Engineer: The target is LptC, a lipopolysaccharide export system protein from Gammaproteobacteria.

Target sequence: MSKRRWIGLLLIAVAALSWWLQRSAEPASQQVFEQMQHEPDYYMDEFELTSFNLAGKPAHKLYADNMKHYAHDGSVELERPHLVVFRDEDEFWDIRAESGRVLNGGETVLLQGEVIILRITSTSAEALQIYTSDLTVHPHVKYVETAAAVKIKDERGVTTAIGMRADLRQRRVALLSEVRGTYEPQSH

Starting binder: GKRYYIVIVEKDGEPVGLSPPIEEEVKRALDTVEIFRNVLGFKNFVELRFKDKDGKFPFRIFIFED

The predicted pose of the binder on its target:
């Protein structure tokens, strides 16, 4: 009996199985319910989505380091989202945030943390830089808003404000309060 | 018009047939594309790429809509 290494191996296997089962033996119903509320049902790493126009050229490129989908509310979380929107051959918009959340099947998008929006063109006169945080986007009505500080830089100067609302259909931007501008005329 | 999907799946740069694990990934990819179609408003075709839990780009998905 003392040379029964098979009994020793069996006891080790039973202990390992018991320990493995004990790790997973938390109250299953409550544990599963809590995990379903707080855990993604799927995720995608190094997420890339490219849409194309009828000419076969890119129209949108969306990148994220990680995308998580949550079954309980149908939401999507993005880590470091980066969107490029191509407008013409020589114009595109570059939008970045620290994180993003897509709610209600795409009716509301939250861009969280530092948000940087760049308009890139062939001429610097049409270039635009917008720095803000915690931006709310309503894609279906083409409406964008934030209550946070906003800094807008263009060729002519810098404008700051607290809060912004933008109606992209009407191409109107309202700066809500504490609007300040610094203007330096370009002589060249 | 009706919405039709033509799905072409590539794994590691090669076209592949559908099998149960790939069918699940294609379903998740289609659900994801629909969410971002609602955000971005694209109507034509899209390419989706991502790495799975094994750290690889298991496939590209091309989806066409009418």
């Amino acid at each position: 009996m003392s040379k029964r290494r098979w009994i020793g191996l069996l006891l080790i296997a039973v202990a390992a199985l018991s320990w493995w089962l004990q790790r997973s033996a938390e109250p299953a119903s409550q544990q599963v319910f809590e995990q379903m509320q707080h855990e993604p049902d799927y995720y995608m790493d190094e997420f890339e989505l490219t849409s194309f126009n009828l000419a076969g050229k890119p129209a949108h490129k969306l990148y994220a380091d990680n995308m998580k989908h949550y079954a309980h509310d149908g939401s999507v979380e993005l880590e470091r989202p980066h969107l490029v929107v191509f407008r013409d051959e020589d114009e595109f918009w570059d939008i970045r945030a620290e994180s993003g959340r897509v709610l209600n099947g795409g009716e509301t998008v939250l861009l969280q943390g530092e948000v940087i929006i760049l308009r890139i063109t062939s001429t610097s006169a049409e270039a635009l830089q917008i720095y803000t945080s915690d931006l709310t986007v309503h894609p279906h009505v083409k409406y964008v808003e934030t209550a946070a500080a906003v800094k807008i830089k263009d060729e002519r100067g810098v404008t700051t404000a607290i809060g912004m609302r933008a109606d992209l259909r009407q191409r109107r931007v309202a700066l809500l309060s504490e609007v300040r501008g610094t203007y330096e005329p370009q002589s060249h | 018009g009706k919405r039709y999907y033509i799905v072409i799946v590539e794994k590691d740069g090669e076209p592949v047939g559908l099998s149960p694990p790939i069918e699940e990934e294609v379903k998740r990819a289609l659900d994801t594309v629909e969410i971002f179609r609602n955000v971005l408003g694209f109507k034509n075709f899209v390419e989706l790429r991502f790495k799975d839990k094994d750290g690889k780009f298991p496939f590209r998905i091309f989806i066409f809509e009418d």

Analyst: All structures and binding outcomes here are computed predictions, and nothing has been measured.

Engineer: The first trial changes the binder's helix: R to I at position 28, F to Y at 36 and L to Y at 40. What happens?

Analyst: The modelled interface deteriorates sharply, with no reliable binding arrangement predicted. Originally, R28 touches the target's Y42, L40 meets its H60 and L83, and F36 sits among its F47, L49, L62, V76, L78 and V102. Burying a hydroxyl in that greasy pocket could be costly, but no swap can be blamed individually.

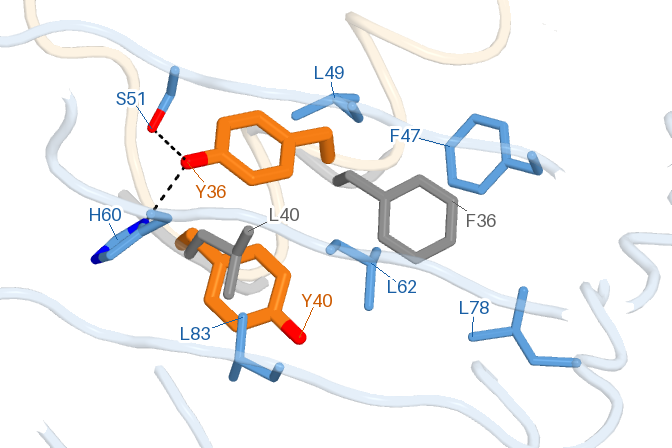
F36Y and L40Y near target F47, L49, H60, L62 and L83, with old side chains gray, new ones orange and target residues blue. These views use one predicted model apiece and draw its polar contacts as dashes; the description keeps to bonds found in a majority of the models.

Engineer: What about just R to L at position 28?

Analyst: The modelled interface deteriorates. Leucine still touches the target's Y42, but the backbone hydrogen bond to it disappears, as do contacts from binder T32 and F36 to target M44 and V76. Binder F57 gains one with target E48. This spot may prefer a polar side chain, so we keep the starting design.

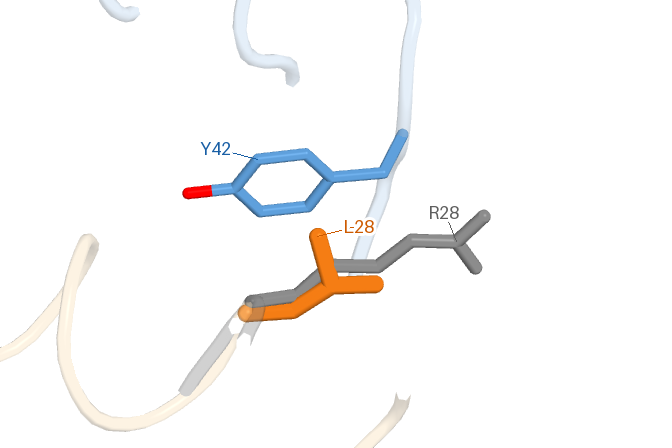
R28L beside target Y42.

Engineer: And G to E at position 17, in a binder loop?

Analyst: The modelled interface improves, making this the best design so far. Neither residue has steady target contact. Elsewhere, binder N44 now bonds backbone to backbone with target F52 and also engages target N53. Replacing flexible glycine might steady the loop, though the contacts don't establish a cause.

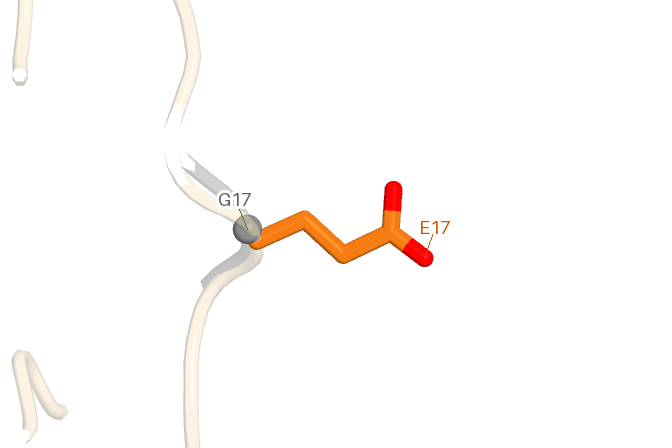
G17E, with no target residue close enough to draw.

Engineer: With E17 in place, what does D to N at position 52 do?

Analyst: It improves the modelled interface, and N52 is carried forward. It lies on the binder strand that pairs with the target. Aspartate had no steady contact, while asparagine grazes the target's D45. Removing a negative charge near that acidic residue plausibly eases repulsion, although binder L48 loses contact with target M44 and F47.

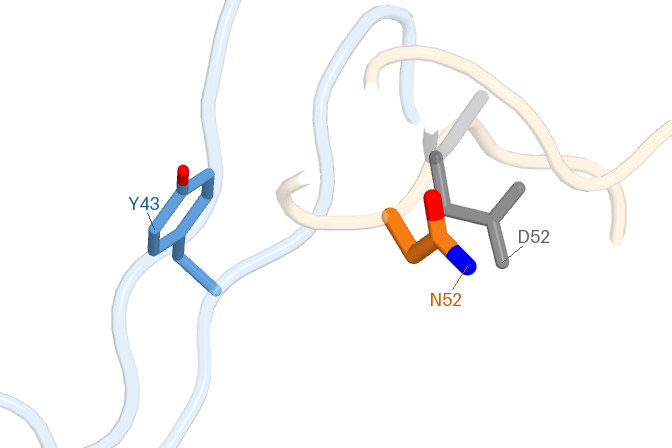
D52N near target Y43.

Engineer: Next come I to E at position 6, F to L at 45 and P to L at 58.

Analyst: Together they improve the modelled interface, and all three join the best design so far. Positions 6 and 58, on other strands, have no steady target contact before or after. L45 keeps phenylalanine's backbone bond and contact with target F52. Binder E47 now touches that ring too, and binder T32 and L48 reach target M44, while N44 loses its recent gains. No single swap can take the credit.

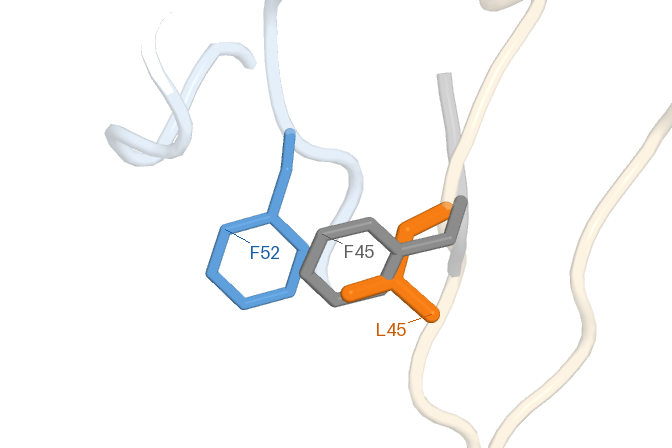
F45L beside target F52.

Engineer: How does N to Q at position 44 compare?

Analyst: The modelled interface is essentially unchanged. Both amides rest against the target's L54 from a binder loop, so the extra length seems to add nothing. N44 stays.

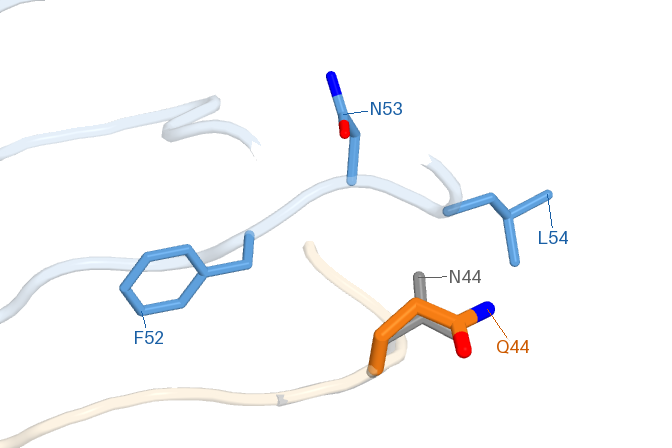
N44Q near target F52, N53 and L54.

Engineer: And F to I at position 50, on the pairing strand?

Analyst: The modelled interface holds level. Isoleucine keeps phenylalanine's contact with target M44 and adds target F47, while binder L48 reaches target L49. The extra contacts bring no predicted advantage, so F50 remains.

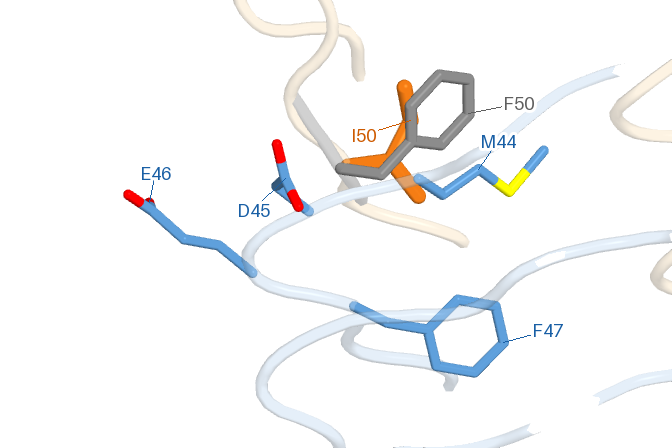
F50I near target M44, D45, E46 and F47.

Engineer: What about F to Y at position 50?

Analyst: That leaves the modelled interface about the same. Either ring lies against the target's M44, and there is apparently room for the hydroxyl. It isn't adopted.

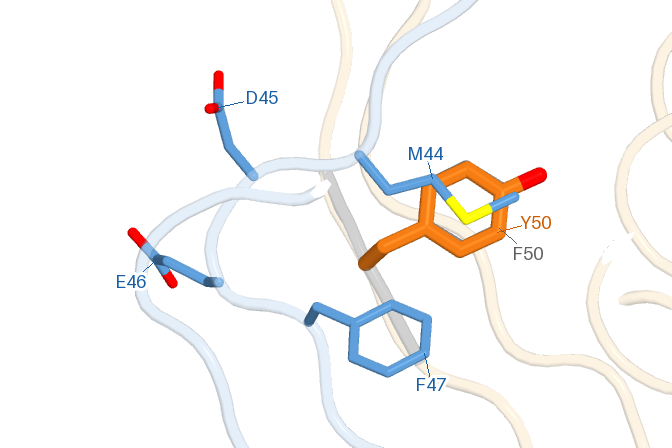
F50Y near target M44, D45, E46 and F47.

Engineer: And F to L at position 50?

Analyst: Again the modelled interface holds steady, and we keep F50. Leucine also touches target M44, suggesting that the methionine is content with a hydrophobic partner, aromatic or not.

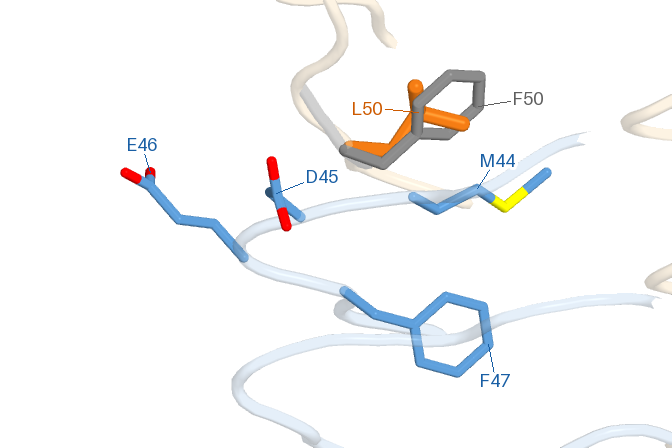
F50L near target M44, D45, E46 and F47.

Engineer: One place along the strand, what does K to F at position 51 do?

Analyst: The modelled interface deteriorates badly, so K51 stays. Lysine forms a salt bridge with target E46 and a backbone bond with target D45. Phenylalanine cannot form that bridge, and its backbone bonds to E46 instead. Binder N52 and K53 let go of target Y43, and binder F36 loses target V76. A bulky, nonpolar ring beside these acidic residues probably disturbs the strand pairing.

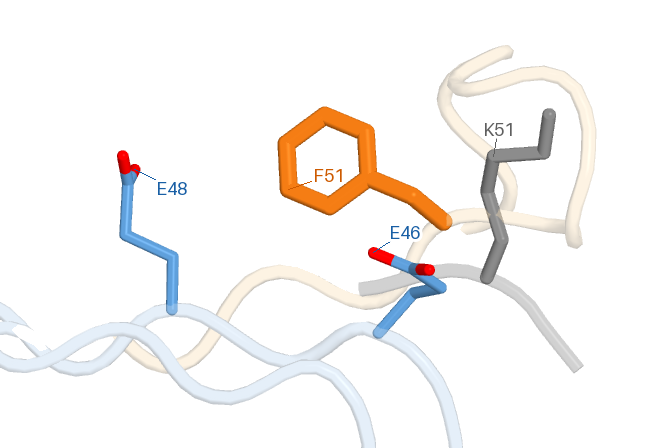
K51F near target E46 and E48, with the old binder laid onto the new pose.

Engineer: Back on the helix, how does R to K at position 28 fare?

Analyst: There is no real change in the modelled interface. Lysine preserves both the contact and the backbone hydrogen bond with target Y42, as might be expected of another long, positive side chain. R28 is retained.

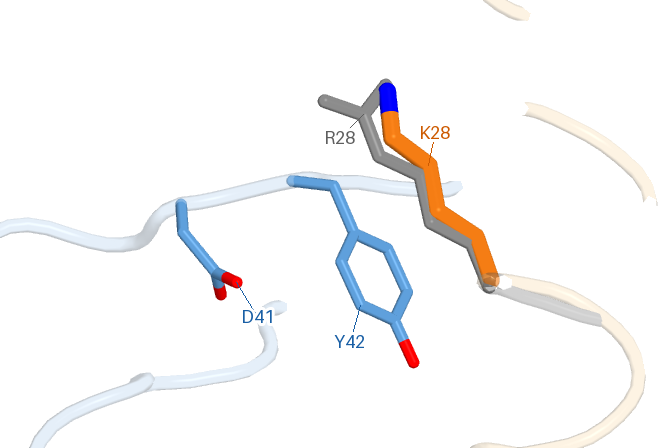
R28K near target D41 and Y42.

Engineer: And R to N at position 28?

Analyst: The modelled interface is again unchanged, so arginine stays. Short, neutral asparagine keeps both interactions with target Y42. Given leucine's result, polarity seems to matter here more than charge or length.

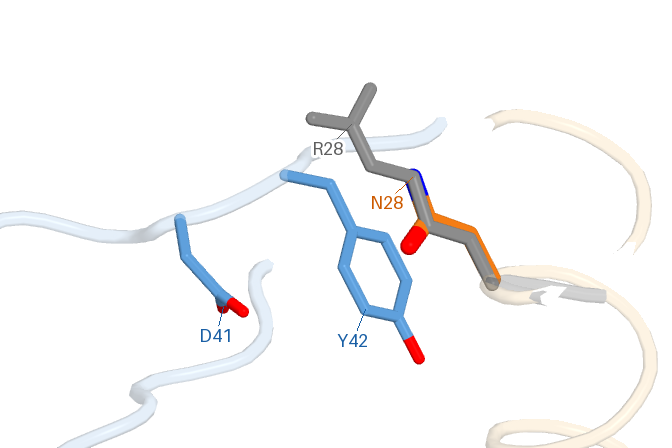
R28N near target D41 and Y42.

Engineer: Suppose we combine R to K at position 28, N to S at 44 and F to Y at 50.

Analyst: The modelled interface comes out about even, and none is carried forward. K28 keeps arginine's interactions with target Y42, and Y50 still meets target M44. S44 trades contact with target L54 for a hydrogen bond to the backbone of target F52.

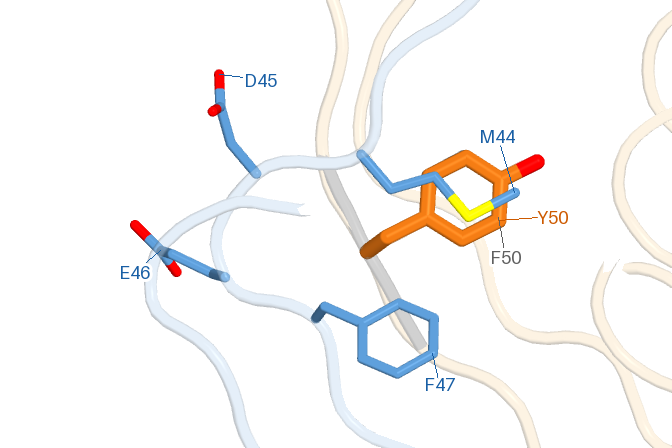
F50Y near target M44, D45, E46 and F47.

Engineer: What happens with K to N at position 51?

Analyst: The modelled interface stays level, and K51 remains. Asparagine preserves the backbone bond to target D45 and replaces the salt bridge to target E46 with a hydrogen bond. The positive charge therefore looks dispensable, and phenylalanine's trouble more likely came from its nonpolar bulk and the shifted pairing.

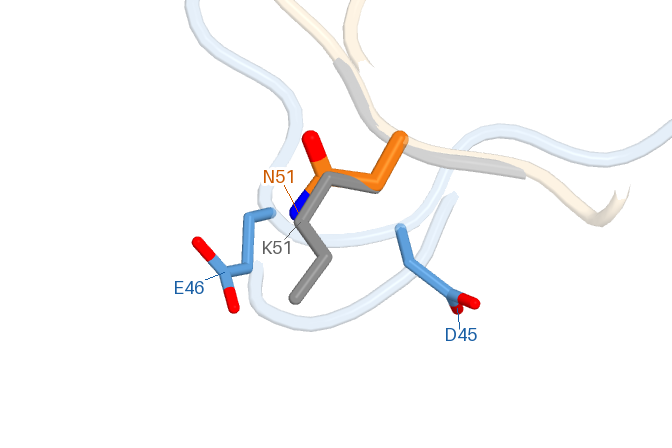
K51N near target D45 and E46.

Engineer: Now take F to H at position 36, L to K at 40 and K to N at 51.

Analyst: The modelled interface deteriorates severely, and the set is dropped. Of phenylalanine's pocket, H36 reaches only target L49 and L62. K40 loses target H60 and L83, and binder F42 loses target L49. N51 keeps the backbone bond to target D45 but no longer engages E46. Since N51 alone was tolerated, the likely cause is polar side chains facing the hydrophobic patch, though positions 36 and 40 can't be separated.

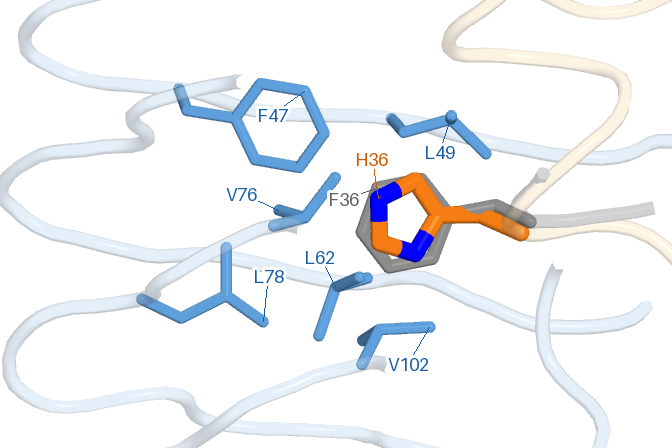
F36H among target F47, L49, L62, V76, L78 and V102.

Engineer: What about L to H at position 40 by itself?

Analyst: This deteriorates the modelled interface, so leucine stays. Histidine still touches target H60 and L83, and binder V39, F42 and N44 even gain interactions with target P139, H60 and N53, respectively. The contacts don't explain the decline. Perhaps a polar ring is less comfortable than leucine against target L83.

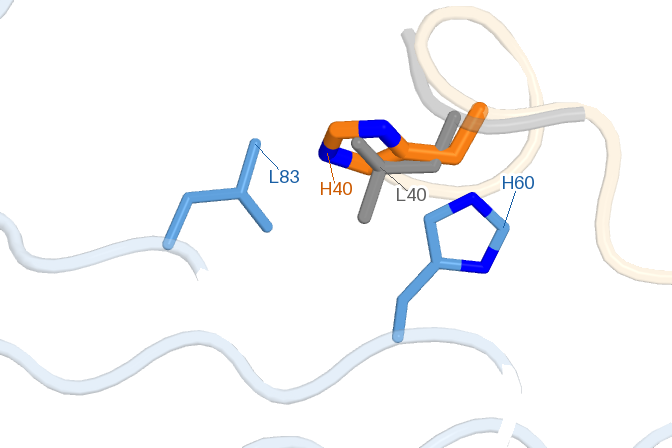
L40H beside target H60 and L83.

Engineer: And N to S at position 44 alone?

Analyst: It makes no appreciable difference to the modelled interface and isn't kept. Serine again gives up target L54 and bonds to the backbone of target F52, apparently an even exchange.

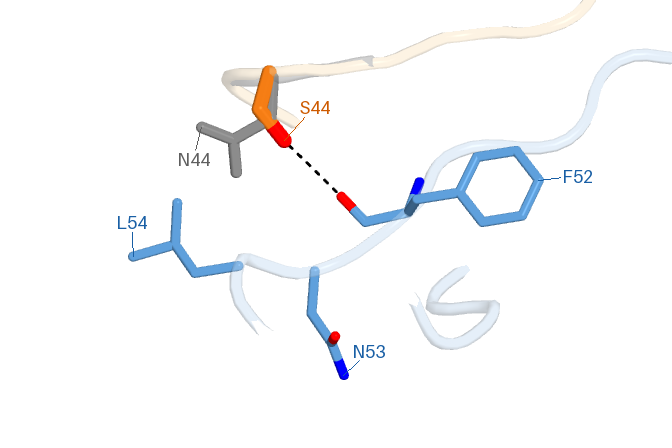
N44S near target F52, N53 and L54.

Engineer: How about T to V at position 32, L to E at 45 and F to Y at 50?

Analyst: The modelled interface is much as before, so these aren't adopted. On the helix, valine cannot make threonine's hydrogen bond to target Y42, but it touches that ring and keeps target M44, F47 and M67. E45 preserves the backbone bond and contact with target F52, and Y50 still meets target M44. Binder E47 and L48 lose target F52 and M44, respectively. Binder R28 also loses its backbone bond to target Y42, so that loss alone probably doesn't explain the earlier result with L28.

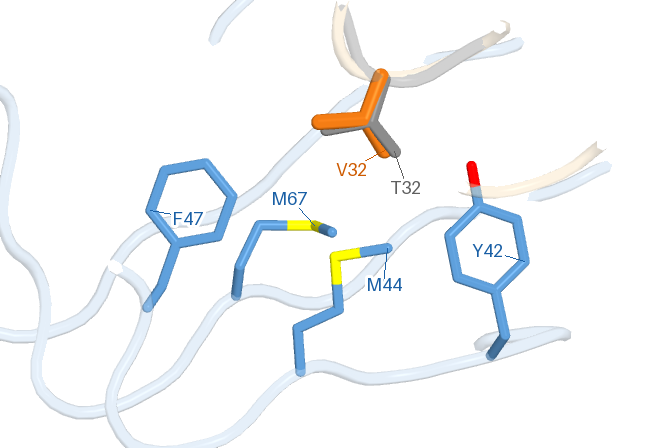
T32V among target Y42, M44, F47 and M67.

Engineer: Which design is best overall?

Analyst: The one from the fifth trial, carrying I to E at position 6, G to E at 17, F to L at 45, D to N at 52 and P to L at 58. Its modelled interface is greatly improved over the start and is predicted with confidence.

Final binder: GKRYYEVIVEKDGEPVELSPPIEEEVKRALDTVEIFRNVLGFKNLVELRFKNKDGKFLFRIFIFED

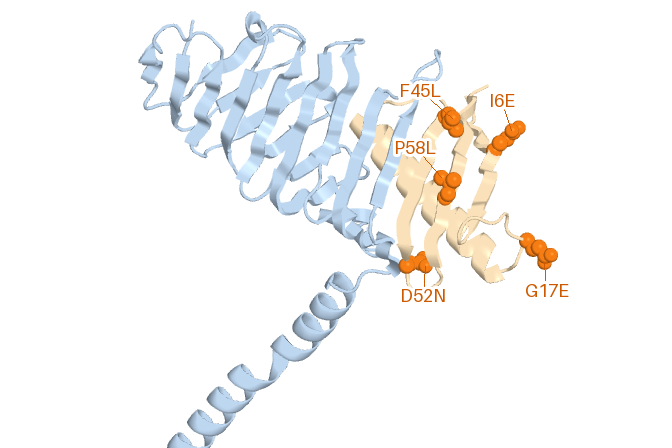
The final complex, with the target pale blue, the binder pale orange and side chains that differ from the start as orange spheres.

Engineer: So what does this target want from a binder?

Analyst: The predictions favor a helix covering its hydrophobic patch and a strand pairing with its backbone. On the helix, they favor F36 in the pocket and L40 against target H60 and L83, with I35 and V39 as nonpolar neighbors, though those two were never varied. Position 28 suits polar R, K or N.

Binder positions 45, 47, 49 and 51 supply the strand's backbone bonds. Position 50 accepts F, I, L or Y against target M44, and loop position 44 accepts N, Q or S. Near target D45 and E46, the predictions favor K or N at 51 and neutral N at 52. They argue against leucine at 28, phenylalanine at 51, aspartate at 52 and polar replacements at 40, and probably at 36 too, though that position was only changed alongside others.